A tryptophan on a short helix near the C-terminus marks one side of this binding site, and a largely hydrophobic strand runs through it. The target is a peptidase S24/S26A/S26B/S26C domain-containing protein from Aurantimonas sp. 22II-16-19i, and the binder is an 85-residue minibinder. All structures and outcomes here are computed predictions, untested by experiment.

Target sequence: MGYLADGSIVLYSDRHALPLPDMIGQVIVVGLYDGQVLLKRLLRGSEPGLFDLESINGPTLSDRRVEWFSHVDFIIPPWRASQMRLP

Starting binder: SARERAAAMAAKIESREASHEYVRRMAAEIYAEGSEELSEELIDFLFNLARNSGAKFVRKGDVVSFRVRFPDGTSVEYSFLRVNN

Modelled complex:
């Protein structure tokens, strides 16, 4: 549970990006059309093609269009991630 | 054991038999076991693969990405996202 808190680092790849979601209810990486990349629980929105993006510790984003979805390969918890230097 | 898995990662590097399927299998195992040791080894493995292949790391906002070319001819872009909820 704490592994999904702010300050975590998640690994994902373009080999597991899916154009259509069968990931409803899962915590995944989403790419939005404005270039944002977020870790969210994916829920169906009010209409087909729209999604609610649920945060663990923040507000849910309602009825968003998502450009791409990807599975999380693994998560580095915040206490370890704070020690990492990414280039 | 974590020690055995770390040795297997090193052997994959030496044999140049690394593949995306191997990375996925190790990631699933790390997640199931919650092993910090295996996660560090997988990160080092990916960084070493990237370095040895001449990959460039690209930072875009909270994401750092790099492309790995595996011996089997496949090419995968890996990305690290720093979660900022």

The binder's third strand initially pairs with the target's backbone from G7 to D14. Its second and third helices reach target F74, W79 and R80, while binder F57, R59 and V64 meet the target's tail at L86 and P87. Every edit is in the binder, and each variant is made from and compared with the current lead, at first the starting design.

The R24F/G34A variant's predicted affinity for the target falls sharply. Binder R24, on the second helix, forms a salt bridge with target D73 that phenylalanine cannot replace. Loop residue 34 goes from grazing target Y3 to no stable contact, and the bridge from binder E40 to target R80 also disappears. Losing these charge pairs may contribute, though the edits cannot be separated.

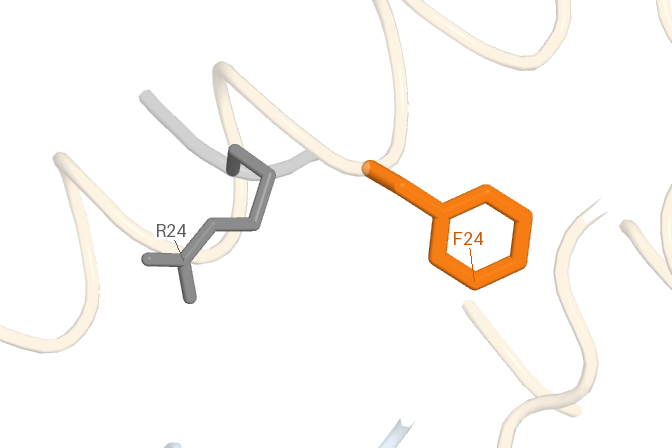
R24F, with the old binder overlaid on the new pose and no target residue near enough to draw; close-ups show old side chains in gray, new ones in orange and target residues in blue. In every panel, a dashed line is a polar contact in that particular model; the discussion ignores those that don't recur across predictions.

The predicted effect of F57H/L81F on affinity is beneficial. Binder loop residue 57 touches target P87 as either ring. On the third strand, L81 reaches target V37 and L38; F81 keeps these and the backbone bond to V10, and adds side-chain contact with V10, Y12, V29 and L39. Fuller occupation of this hydrophobic pocket is the likely explanation, and the gain comes despite loss of the binder's R24 bridge. This variant becomes the current lead.

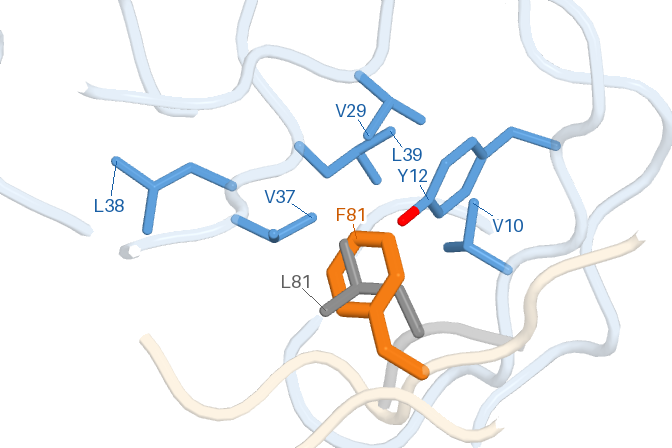
L81F among target V10, Y12, V29, V37, L38 and L39.

E77R/F80Y leaves the binder's modelled hold on the target looser than that of the current lead. Both positions are on the third strand. In the lead, binder E77 pairs with target R15; arginine brings a like charge and only skims target Y12 and S13. Binder Y80 retains target I9 and L11 and adds L86, but carries a hydroxyl into nonpolar surroundings. Either mismatch could be responsible.

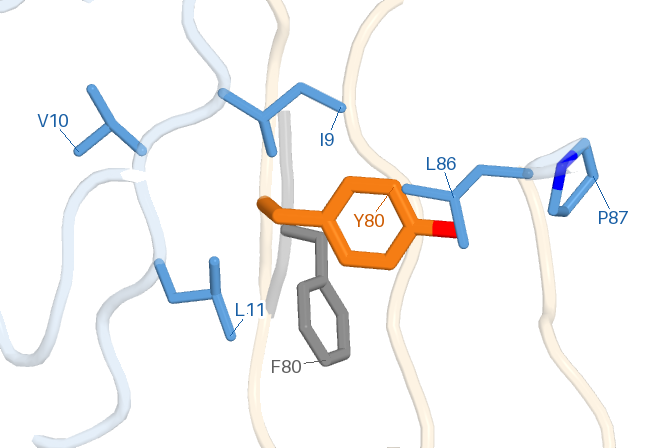
F80Y beside target I9, V10, L11, L86 and P87.

Variant F47W/F81W shows essentially no change in predicted affinity. On the binder's third helix, residue 47 shifts from target P87 to R85 and L86. Binder W81 keeps the backbone bond and still lies against target V10, V37, L38 and L39, but gives up Y12 and V29. The pocket appears to accept a larger ring with no evident advantage, and the current lead stays.

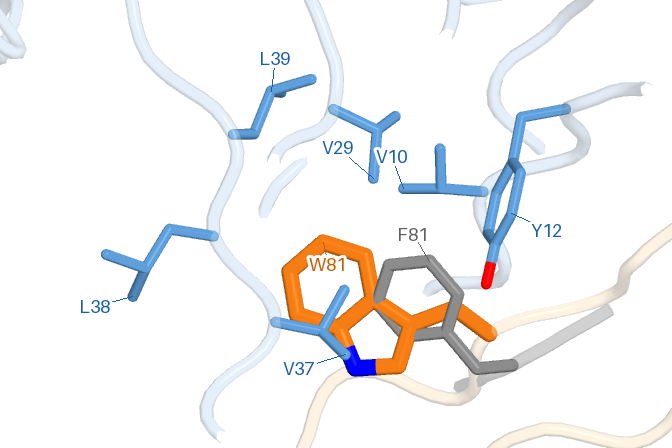
F81W with target V10, Y12, V29, V37, L38 and L39.

The computed affinity of the R16Y/E40S variant drops steeply. Binder R16, on the second helix, loses its salt bridge to target D14, and tyrosine finds no steady partner. On the third helix, the short, neutral S40 hardly reaches target R80, which loses its bridges to both binder E40 and E36. Removing charge pairs on both sides of the site plausibly explains the drop.

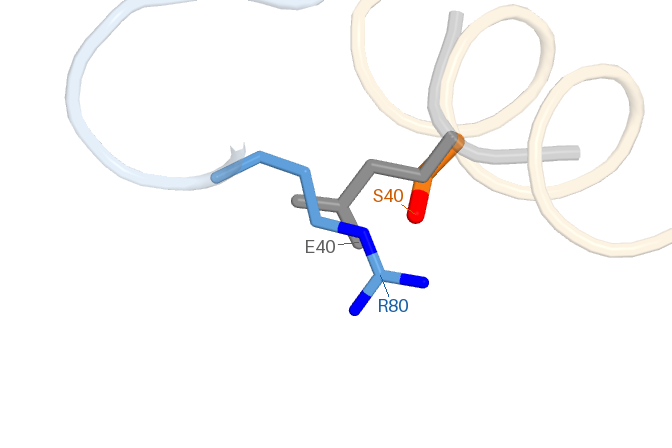
E40S near target R80, with the old binder overlaid on the new pose.

For Y78P/S79N, the expected effect on affinity is strongly detrimental. In the current lead, binder Y78 rests against target L11 and S13, and binder S79 pairs its backbone with target Y12. The variant cannot be placed reliably, so its contacts are unknown. Proline lacks an amide hydrogen and fits poorly within a strand, so it may disrupt the binder's pairing edge.

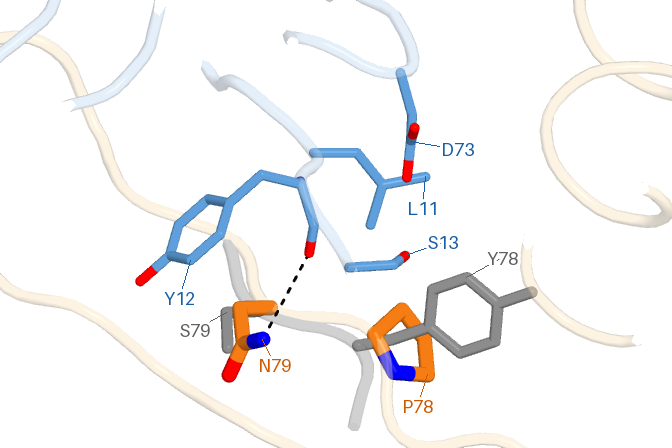
Y78P and S79N with target L11, Y12, S13 and D73.

With L46E/F81W, the predicted hold on the target is much looser. The model again settles on no dependable arrangement. Binder L46, on the third helix, normally covers target L11, and F81 fills the pocket. Since W81 is tolerated alongside F47W, suspicion falls on the glutamate, whose charge would be costly to bury against a leucine.

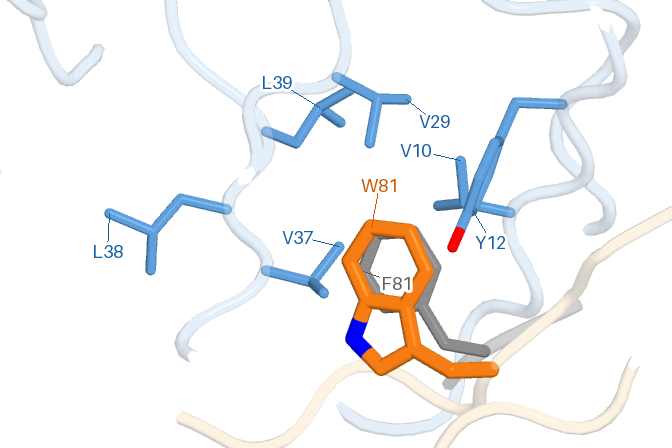
F81W shown against target V10, Y12, V29, V37, L38 and L39.

Variant I43V/N84E is predicted to bind about as well as the current lead. Shortening binder residue 43, on the third helix, trades target I76 for M84, one nonpolar partner for another. Binder loop residue 84 only brushes target D6 as either asparagine or glutamate, which may be why the added charge is tolerated. Neither edit is kept.

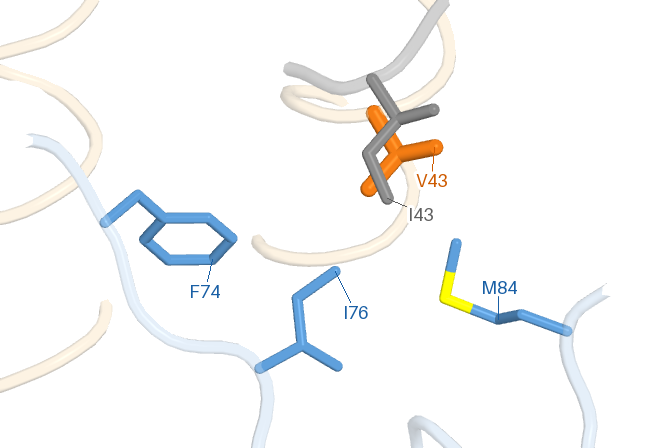
I43V near target F74, I76 and M84.

The E77D/F81D variant's modelled affinity is greatly reduced. Binder D77 keeps the charge but, being shorter, no longer bridges to target R15. Binder D81 preserves the backbone bond to target V10, hydrogen-bonds to Y12 and touches V37, yet abandons V29, L38 and L39. A small carboxylate in a hydrophobic pocket is the more probable cause, with one new hydrogen bond offering little compensation.

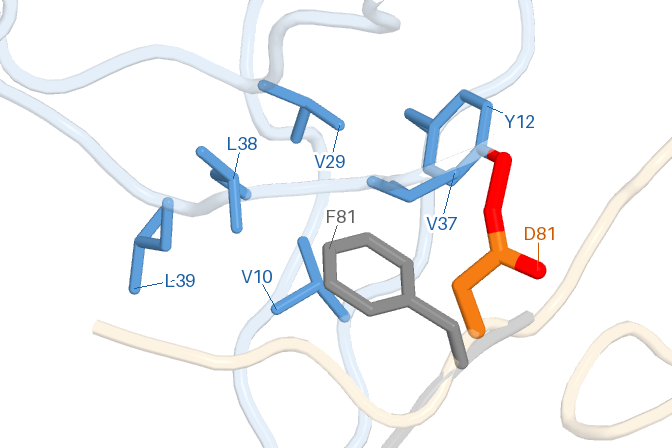
F81D among target V10, Y12, V29, V37, L38 and L39.

The computed effect of L46V/Y78G on affinity is severely detrimental. The pose shifts, with binder V46 touching target F74 and I76 as well as L11. Binder G78 has no ring to cover target L11 and S13, and the binder's bridges to target R15 and R80, from E77 and E36, are lost. Glycine probably both strips away packing and makes the strand too flexible.

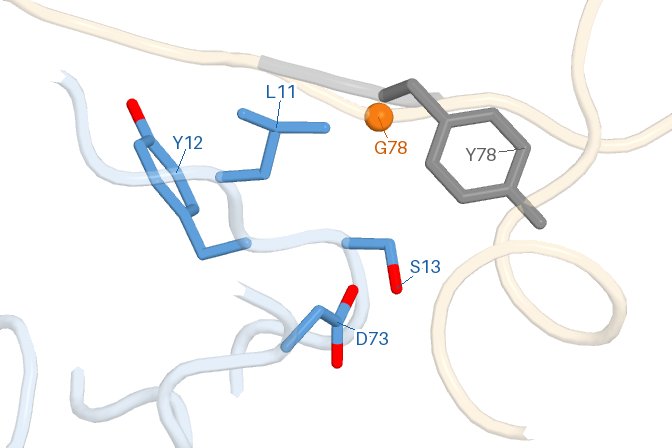
Y78G beside target L11, Y12, S13 and D73.

I43F/E77T leaves the expected grip on the target about as it was. Binder F43 extends from target I76 to M84 and L86, while binder T77 gives up the bridge to target R15. Either extra packing offsets that loss, or the bridge matters little; threonine also suits a strand well. The current lead is retained.

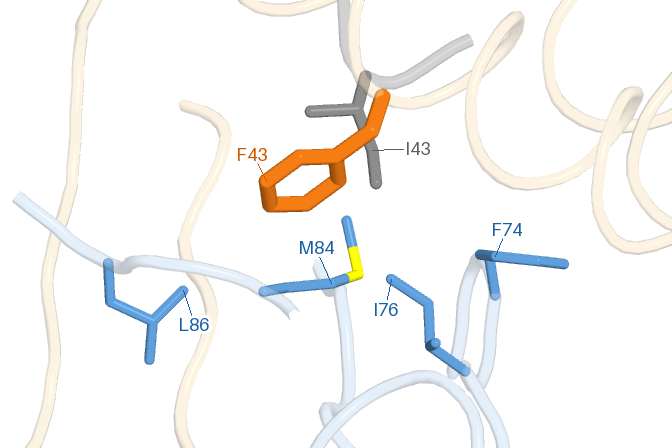
I43F with target F74, I76, M84 and L86.

Variant F80M/V83F shows a loss in predicted affinity. Binder M80 keeps target I9 and L11 and adds L86. At the end of the third strand, binder F83 maintains backbone pairing with target G7 and S8 and contact with L39, but exchanges packing against D6 and S8 for L4, A5 and I56. The binder's E36 and E77 salt bridges vanish, so the bulkier ring may alter how the binder sits, although methionine could also contribute.

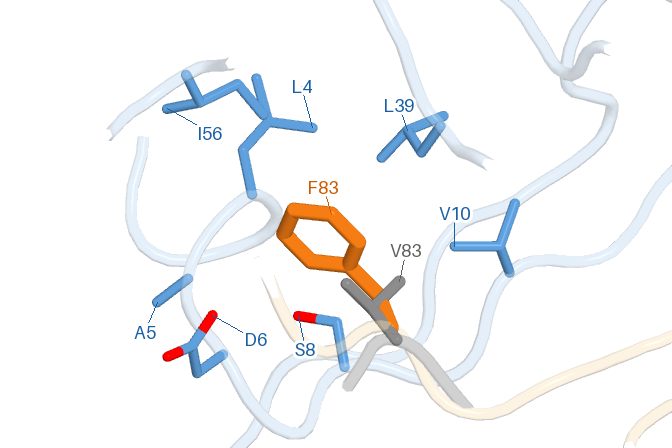
V83F near target L4, A5, D6, S8, V10, L39 and I56.

The predicted affinity of the R16N/F80M variant decreases markedly. Binder M80 again contacts target I9, L11 and L86, while the neutral N16 loses target D14. Binder E36 also stops bridging to target R80. Both replacements of binder R16 accompany large losses, which suggests that its charge pair matters, though neither is tested alone.

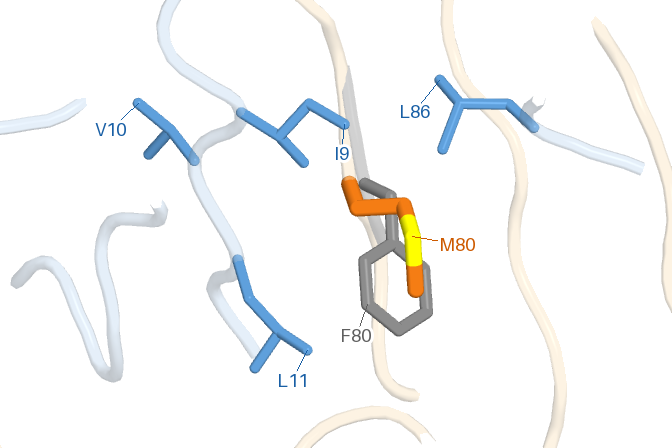
F80M beside target I9, V10, L11 and L86.

No appreciable effect on affinity is expected from T74S/N85Q. Binder residue 74, on the third strand, has no lasting target contact in either form. The terminal Q85 keeps its backbone hydrogen bond to target D6 and leans against that residue. The bridge from binder E40 to target R80 lapses without evident cost, so it may be dispensable by itself. The edits are not carried forward.

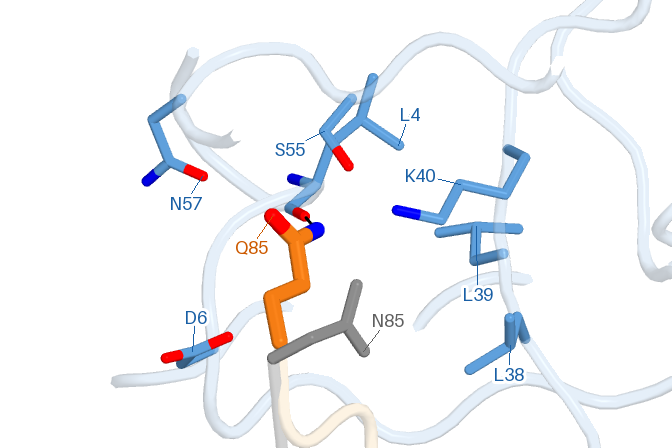
N85Q near target L4, D6, L38, L39, K40, S55 and N57.

S39T/H57F makes the modelled hold on the target tighter than that of the current lead. Binder S39, on the third helix, has no stable contact, whereas T39 meets target F74, plausibly through its added methyl group. Binder residue 57 returns to phenylalanine, still against target P87. Binder F47 and V64 gain target M84 and L86, while binder E36 loses target R80. Better nonpolar packing may explain the gain, to which either edit could contribute. This variant becomes the current lead.

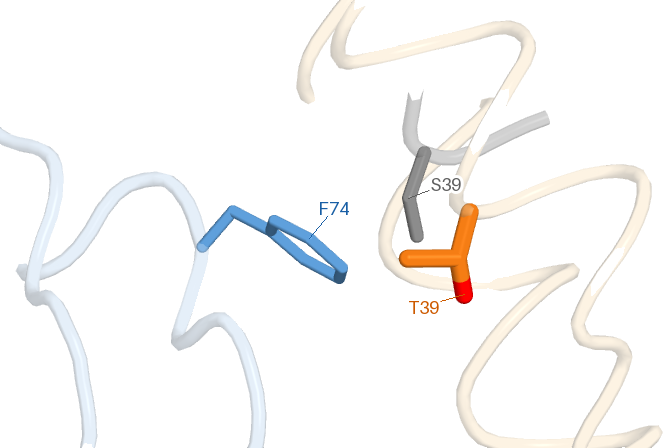
S39T next to target F74.

Variant V64K/N85K shows a large loss in computed affinity. Binder V64, on the second strand, nestles against target L86 and P87; lysine replaces this with a hydrogen bond to the P87 backbone, and binder R59 loses its own bond there. Binder K85 contacts target D6 just as asparagine does. The loss of hydrophobic cover for the target's tail is therefore the likelier cause.

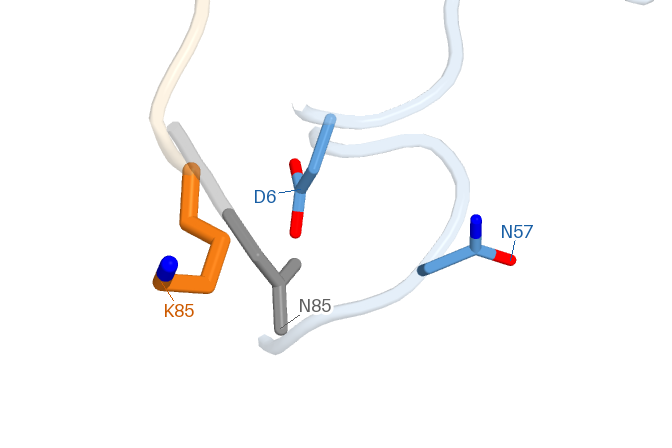
N85K near target D6 and N57.

The best design overall is the S39T/H57F variant, predicted to bind far better than the start and with a confidently modelled interface. Because position 57 reverts, it differs from the start only by S39T and L81F.

Final binder: SARERAAAMAAKIESREASHEYVRRMAAEIYAEGSEELTEELIDFLFNLARNSGAKFVRKGDVVSFRVRFPDGTSVEYSFFRVNN

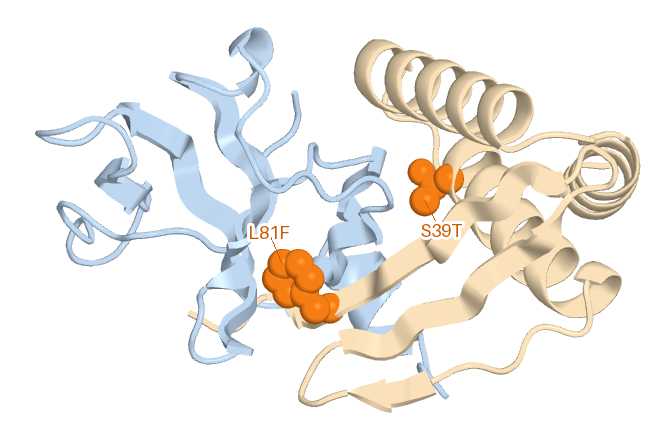
The final complex, with the target in pale blue, the binder in pale orange and side chains that differ from the start as orange spheres.

The predictions favor a binder that pairs a regular strand with target G7 to Y12 and packs nonpolar side chains on either side of it. Binder position 81 suits an aromatic ring, preferably phenylalanine, in the pocket around target V10, Y12, V29, V37 and L38. Binder Y78, F80 and L46 cover target L11, T39 meets target F74, and F57 and V64 hold the target's tail, while position 43 tolerates hydrophobic residues of several sizes. Among the charge pairs, binder R16 with target D14 looks most worth preserving; acidic partners for target R15 and R80 fit but appear individually less essential. Since every edit comes paired with another, the cautions are inferences: avoid charges at binder positions 46, 64 and 81, proline or glycine at 78, and possibly extra bulk at 83.